# Binding a strand edge on a cupin domain

The site on this cupin domain-containing protein from Enterobacteriaceae posed a mixed chemical problem. A binder had to satisfy exposed backbone groups, hydroxyls and carboxylates while also covering a neighbouring hydrophobic surface. Every structure and binding outcome here came from computation rather than experiment.

Target sequence: APGARTVFDAQQTMLVEPVFPWDEQLRFDMFAVTLAPGAQSDSTPHERGVTEHVVVIEGELELQTDGVWRRLGPGEGLKFAGDRPHAYRNATSLPVRFHSLIHYPSP

Starting 64-residue minibinder: MIKRHIVEFVLNKEGEGFMLLILYFEDGSTEYYTVNEPIKFKSREEYIKYFEKRKEEIIKEVLQ

Co-folded model of the target and the binder:
Amino acid sequence: APGARTVFDAQQTMLVEPVFPWDEQLRFDMFAVTLAPGAQSDSTPHERGVTEHVVVIEGELELQTDGVWRRLGPGEGLKFAGDRPHAYRNATSLPVRFHSLIHYPSP
Amino acid sequence: MIKRHIVEFVLNKEGEGFMLLILYFEDGSTEYYTVNEPIKFKSREEYIKYFEKRKEEIIKEVLQ
Repeated sequence: APGARTVFDAQQTMLVEPVFPWDEQLRFDMFAVTLAPGAQSDSTPHERGVTEHVVVIEGELELQTDGVWRRLGPGEGLKFAGDRPHAYRNATSLPVRFHSLIHYPSP
Repeated sequence: MIKRHIVEFVLNKEGEGFMLLILYFEDGSTEYYTVNEPIKFKSREEYIKYFEKRKEEIIKEVLQ
């Protein structure tokens, strides 16, 4: 297997791997994320106009946008404004895996 | 010469906090930072405030 993939690992609490690295022409990143049981991730607002699409691959994800937590299961997704506070939470006893696409508008 | 960054503040079930930081540079290079602190945080607000400061410190060091 190729060893070139970049992986972030917060002591097995959150694992982040690029699926598609930054695309200069289409202006997006796509990450595969694994969040451990009981963990929460808080995202600071991105640049103005950034949108995010999340699709759950395995497990159950809670996603907070506009102060409201929503629950997503496998195959479900949500599009939301990434330039506002948002958070991810795994309130289950199993890992959750999801993909996150982050799109940046043209300047 | 930082073009943009991505940051995630992470809290595990034990109350320990971490930060993941990606820096994208104008020359096309990317640097990745993971900050692990052996500190338990008492609130969501406390750990966010802590890591906001740590993020600023790292960015300042990189720009030296």

The binder's first strand paired with the target's backbone at Gln40 and Asp42, and its helix also reached that aspartate. Each trial mutated the baseline, meaning the best binder so far.

## Trial 1: Asn12 to Tyr, Phe18 to Met

Tyrosine in place of Asn12, with methionine in place of Phe18, made for a far worse predicted binder. These first- and second-strand residues had rested on the target's Thr13 and its Ala10 and Gln11, respectively. The variant found no reliable pose, and either mutation could have been responsible.

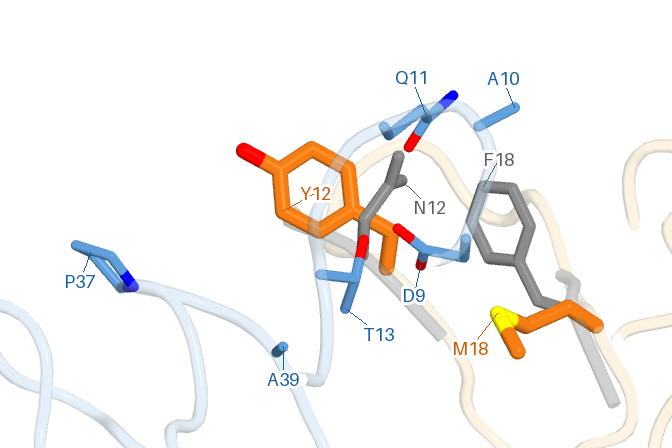
Tyr12 and Met18 near the target's Gln11 and Thr13, with old side chains gray, new ones orange and target residues blue. Here and below, any dashes link polar atoms that lie close in one sampled model; some don't hold up in repeat predictions, and the text doesn't count them.

## Trial 2: Asn12 to His

Histidine in place of Asn12 rendered the binder far less potent in the model. It still lay against the target's Thr13, so the contacts did not explain the drop. Asparagine's compact amide may have suited the end of the strand better than a ring.

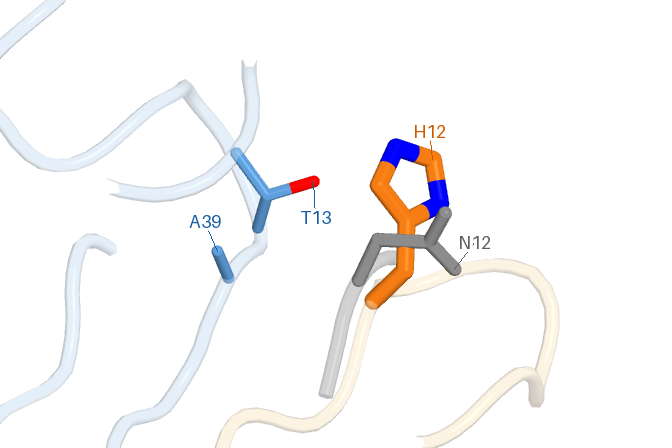
His12 in place of asparagine, beside the target's Thr13 and Ala39.

## Trial 3: Glu8 to Asp, Phe9 to Leu

The sequence with aspartate in place of Glu8 and leucine in place of Phe9 bound with about unchanged predicted tightness. The shorter acid still hydrogen-bonded to the target's Ser43 but no longer to Ser41. Leucine gave up packing on the target's Thr44, kept the backbone pairing with Asp42 and added a backbone hydrogen bond to Ser41, perhaps compensating. The baseline stood.

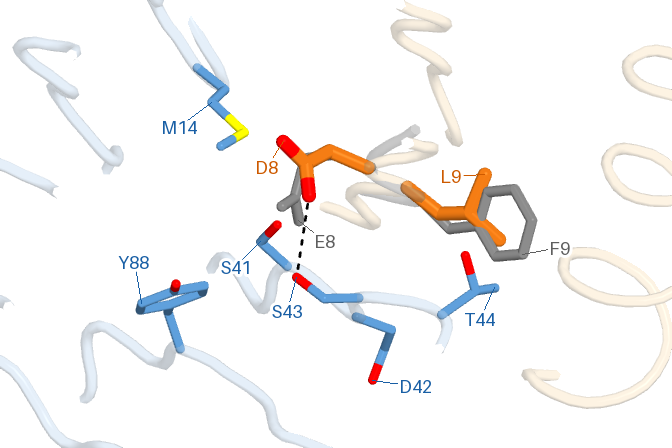
Asp8 and Leu9 along the target's Ser41 to Thr44.

## Trial 4: Leu11 to Ile, Tyr47 to Arg

Isoleucine in place of Leu11, with arginine in place of Tyr47, made for a better predicted binder. Isoleucine, whose branched shape suits strands, kept the backbone pairing with the target's Gln40 and also packed against it. On the helix, arginine replaced a hydrogen bond to the target's Asp42 with a salt bridge. Either could have helped, and both entered the baseline.

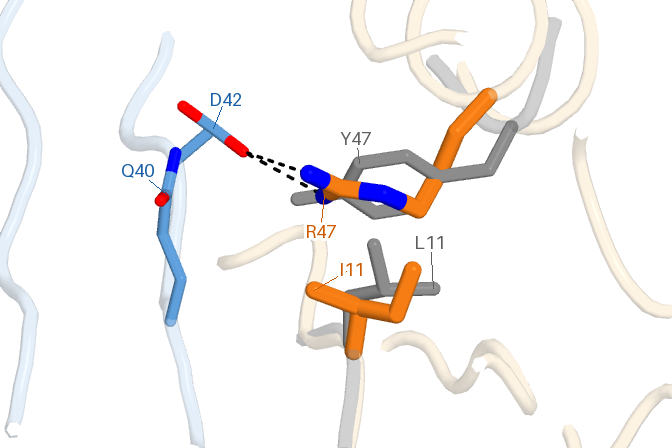
Ile11 and Arg47 with the target's Gln40 and Asp42.

## Trial 5: Val7 to Asn

Asparagine in place of Val7 rendered the binder more potent in the model. Valine, in the first strand, had only leaned on the target's Thr44, whereas asparagine also hydrogen-bonded to it. Giving the threonine a polar partner probably explained the gain, and the mutation was carried forward.

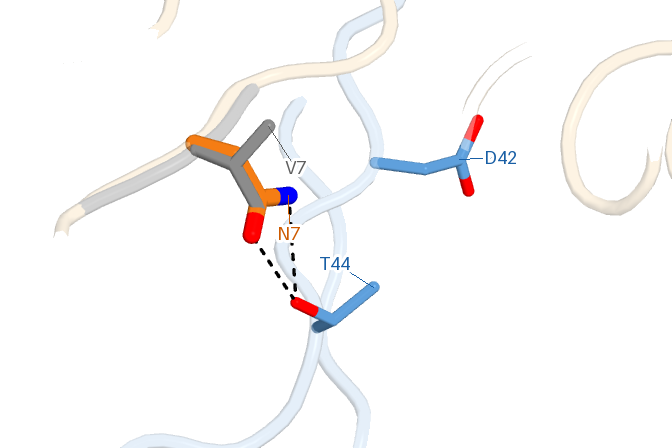
Asn7 in place of valine, near the target's Asp42 and Thr44.

## Trial 6: Asn12 to Leu, Phe18 to Ser

The sequence with leucine in place of Asn12 and serine in place of Phe18 was predicted to bind far more loosely. The original residues had met the target's Thr13 and Gln11, but the variant had no dependable placement. Losing the amide, the ring or both may have unsettled this corner.

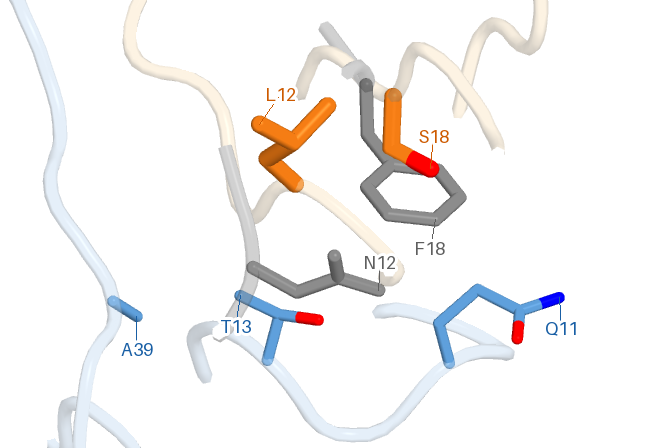
Leu12 and Ser18, overlaid on the earlier pose, near the target's Gln11 and Thr13.

## Trial 7: Arg44 to Ser, Glu52 to Tyr

Serine in place of Arg44, with tyrosine in place of Glu52, made for a worse predicted binder. Both sat on the helix. Arginine had formed a salt bridge with the target's Asp42 and a hydrogen bond to Gln64, while serine held no lasting contact. Tyrosine packed on the target's Thr44, which glutamate had only grazed, but this apparently did not make up for the loss.

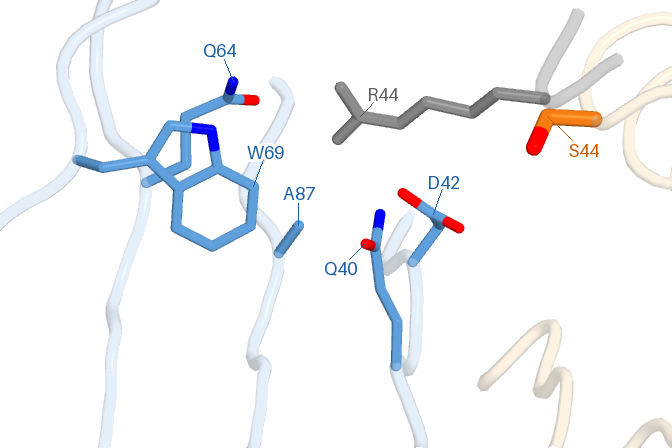
Ser44 in place of arginine, near the target's Asp42 and Gln64.

## Trial 8: Phe18 to Tyr, Tyr24 to Ser

Tyrosine in place of Phe18 and serine in place of Tyr24 lowered the binder's expected potency. The new ring still rested on the target's Gln11, but serine, also in the second strand, lost a faint contact with Asp29 and Phe31. The binder's Arg4 also lost its hydrogen bond to the target's Tyr104. Neither mutation could be singled out.

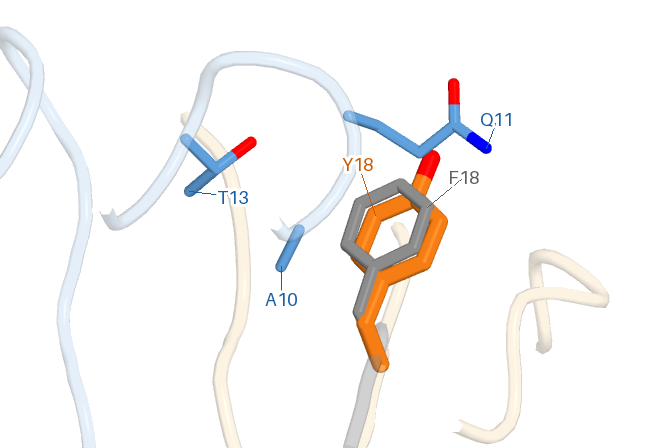
Tyr18 in place of phenylalanine, by the target's Ala10, Gln11 and Thr13.

## Trial 9: Glu52 to Gln, Lys55 to Met

The sequence with glutamine in place of Glu52 and methionine in place of Lys55 bound about as tightly in the model. Both helix positions only brushed the target's Thr44, before and after, which probably made their charges dispensable together. Neither mutation was kept.

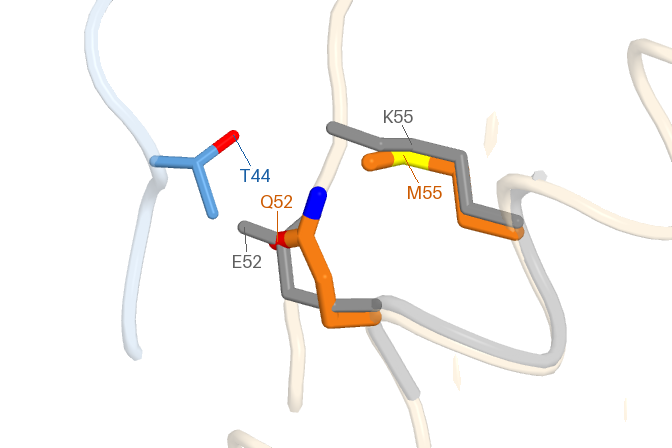
Gln52 and Met55 with the target's Thr44.

## Trial 10: Asn12 to Val, Phe18 to Leu

Valine in place of Asn12, with leucine in place of Phe18, made for a far worse predicted binder. No trustworthy pose replaced the one in which they had met the target's Thr13 and Gln11. Aromatic and aliphatic replacements for Asn12 had now all accompanied large drops, suggesting a need for asparagine itself, though only histidine was tested alone.

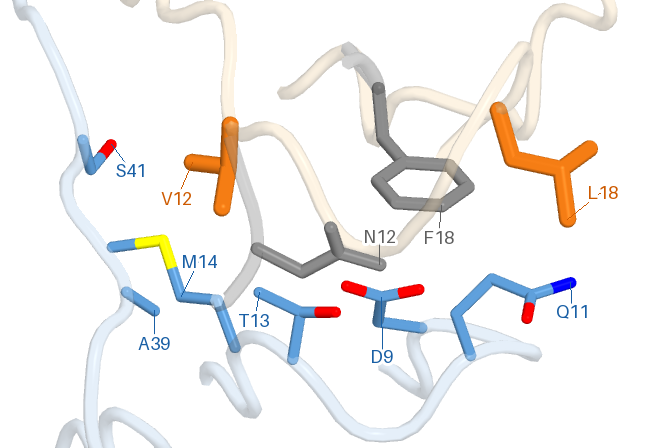
Val12 and Leu18, superimposed on the earlier pose, near the target's Gln11 and Thr13.

## Trial 11: His5 to Phe, Ile22 to Val

Phenylalanine in place of His5 and valine in place of Ile22 left predicted potency about equal. In the first strand, a marginal contact with the target's His46 became packing on Thr44 and His46, plus a backbone hydrogen bond. In the second, valine lay on the target's Phe8 instead of Phe31. Losses elsewhere, including the binder's Ile6 leaving the target's His46, may have cancelled any gain. The baseline stayed.

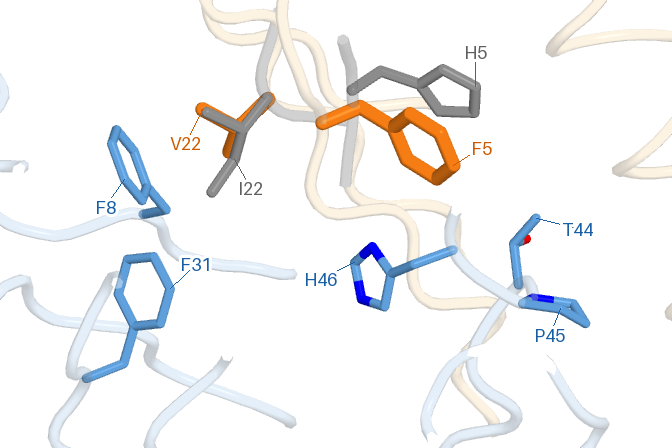
Phe5 and Val22 with the target's Phe8, Phe31, Thr44 and His46.

## Trial 12: Ile48 to Met, Glu52 to Tyr

The sequence with methionine in place of Ile48 and tyrosine in place of Glu52 was predicted to bind more loosely. Methionine preserved the helix's packing on the target's Asp42, and tyrosine again covered Thr44. The binder's Ile22 lost the target's Phe31, but other contacts appeared, leaving the cause unclear.

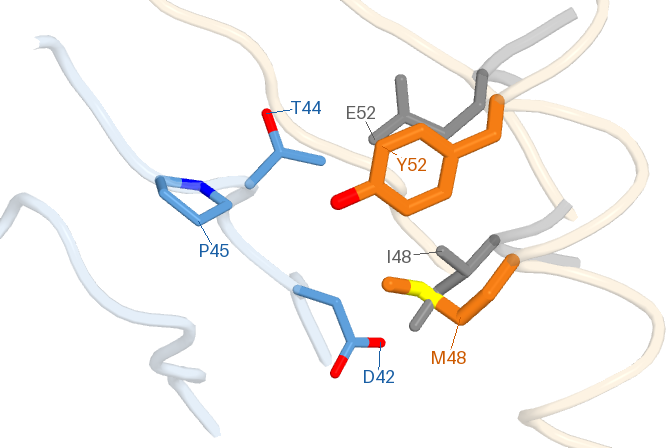
Met48 and Tyr52 by the target's Asp42, Thr44 and Pro45.

## Trial 13: Phe9 to Met, Lys13 to Met

Methionine in place of both Phe9 and Lys13 made for a better predicted binder. Met9 kept its backbone pairing and packed on the target's Asp42 as well as Thr44. In the loop, Met13 covered the target's Pro37 in addition to Gly38, and the binder's Asn7 gained backbone pairing with the target's Thr44. Flexible nonpolar chains may have let the strand seat more closely. Both joined the baseline, their separate contributions unknown.

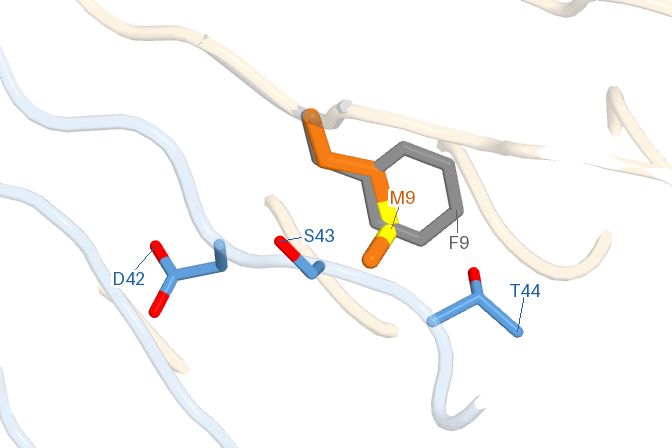
Met9 in place of phenylalanine, against the target's Asp42, Ser43 and Thr44.

## Trial 14: Ile48 to Arg

Arginine in place of Ile48 rendered the binder far less potent in the model. Isoleucine had packed on the target's Asp42, whereas arginine made no stable contact despite its complementary charge. With the binder's Arg44 and Arg47 already serving that carboxylate, this position probably needed compact nonpolar packing more than another charge.

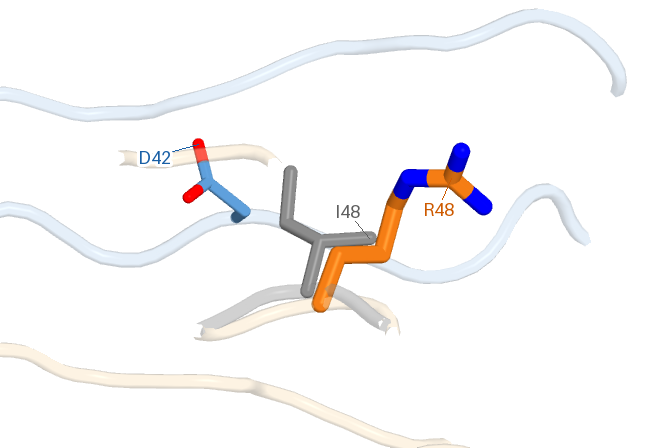
Arg48 in place of isoleucine, with the target's Asp42.

## Trial 15: Arg44 to Glu

The sequence with glutamate in place of Arg44 had looser predicted binding. The salt bridge to the target's Asp42 and the hydrogen bond to Gln64 vanished, leaving like charges close together. Together with the serine variant, this suggested that arginine's long, positive side chain mattered here.

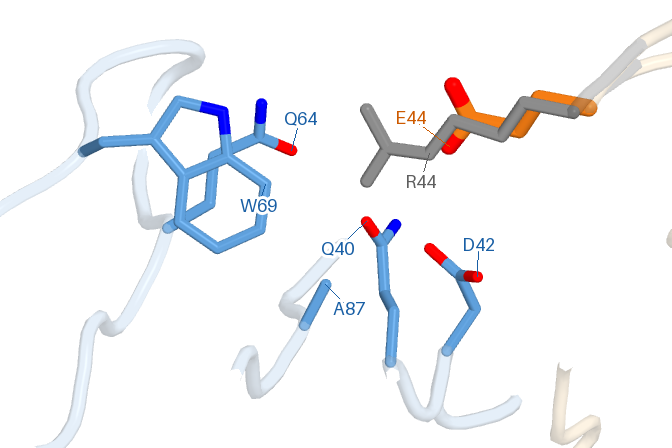
Glu44 in place of arginine, near the target's Asp42 and Gln64.

## Trial 16: Met13 to Phe, Phe18 to Tyr

Phenylalanine in place of Met13, with tyrosine in place of Phe18, made for a far worse predicted binder. Methionine had covered the target's Pro37 and Gly38, and Phe18 had come to rest on Thr13. The variant could not be placed reliably, so any cost of the rigid ring or the added hydroxyl remained conjecture.

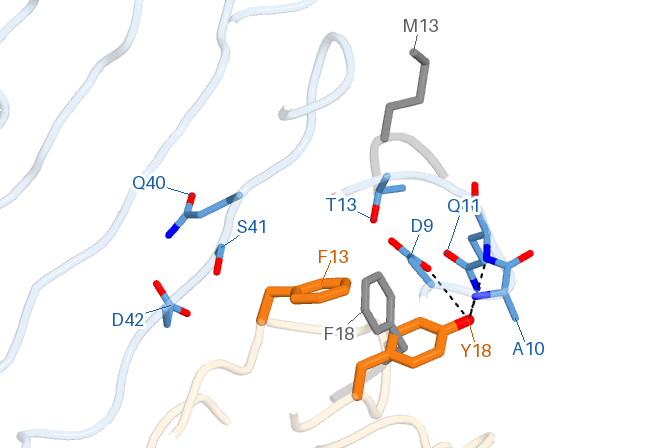
Phe13 and Tyr18 with the target's Gln11, Thr13 and Gln40.

## Trial 17: Phe18 to Leu, Glu52 to Pro

Leucine in place of Phe18 and proline in place of Glu52 reduced the binder's expected potency. Leucine still touched the target's Thr13. Glu52 by now packed on and hydrogen-bonded to the target's Thr44, and proline did neither. Proline may also have distorted the helix, though leucine could have shared the blame.

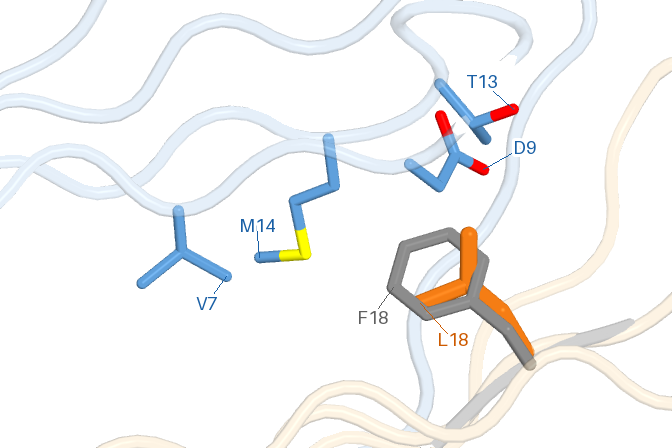
Leu18 in place of phenylalanine, near the target's Thr13 and Met14.

## Trial 18: Glu8 to Lys, Glu52 to Tyr

The sequence with lysine in place of Glu8 and tyrosine in place of Glu52 was predicted to bind far more loosely, with no credible pose. Glu8 had hydrogen-bonded to the target's Ser41 and Ser43, and Glu52 to Thr44. Earlier Tyr52 variants had kept a pose, as had Asp8, so the likelier cause was lysine's inability to accept those bonds.

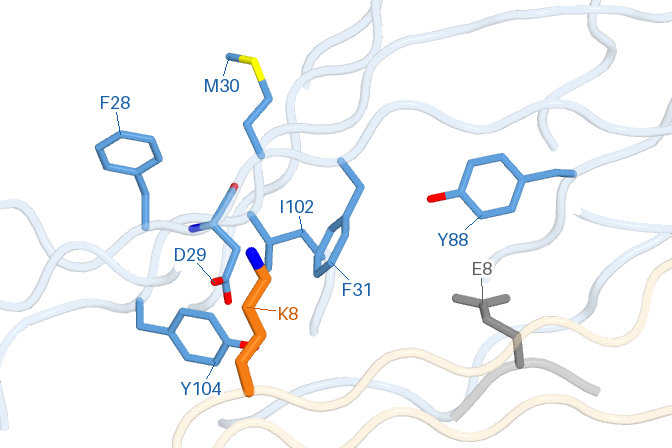
Lys8, overlaid on the earlier pose, with the target's Asp29, Phe31 and Tyr88.

## Trial 19: Asn7 to Ile, Met9 to Gly

Isoleucine in place of Asn7, with glycine in place of Met9, made for a far worse predicted binder. Isoleucine lost the hydrogen bonding to the target's Thr44 and scarcely reached it. Glycine kept backbone pairing with the target's Asp42 and gained a bond to Ser41, but had no side chain to pack. Helix contacts also fell away, suggesting that these strand residues helped seat the helix.

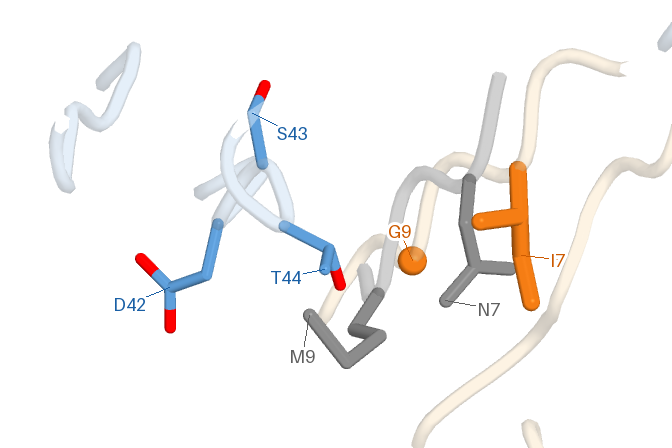
Ile7 and Gly9 along the target's Asp42, Ser43 and Thr44.

## What the predictions favored

The best design came from trial 13 and carried Asn7, Met9, Ile11, Met13 and Arg47. Its interface was modelled with confidence, and it was predicted to bind far better than the start.

Final sequence: MIKRHINEMVINMEGEGFMLLILYFEDGSTEYYTVNEPIKFKSREERIKYFEKRKEEIIKEVLQ

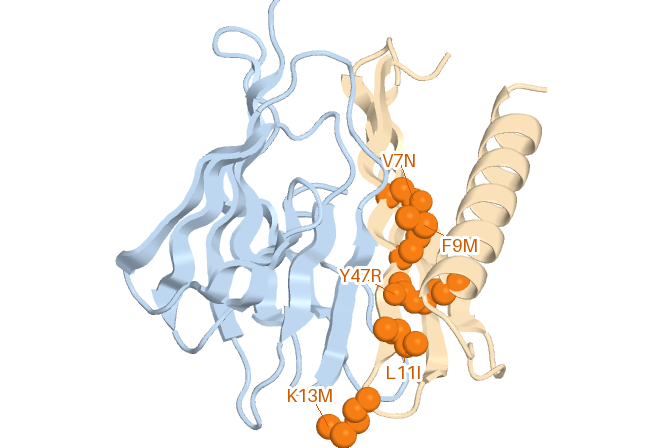
The final complex, with the target pale blue, the binder pale orange and side chains changed from the start as orange spheres.

The predictions favored a strand paired with the target's Gln40, Asp42 and Thr44. Along it, they favored asparagine at binder position 7 to bond with the threonine, an acid at 8 for the target's serines, nonpolar chains at 9, 11 and 13, and asparagine at 12. On the helix, they favored arginines at 44 and 47 around the target's Asp42, with isoleucine packing from 48.

The binder's Lys3 and Arg4 formed salt bridges with the target's Glu24 and Asp29, and its Ile6 and Leu20 covered the target's Phe31 and Val16, though none of these four was mutated.

The predictions argued against replacing the binder's Asn12, an acid at 44 and arginine at 48. Lysine at 8, glycine at 9, tyrosine or proline at 52 and every replacement of Phe18 also accompanied weaker predicted binding, although each was tested only alongside another mutation.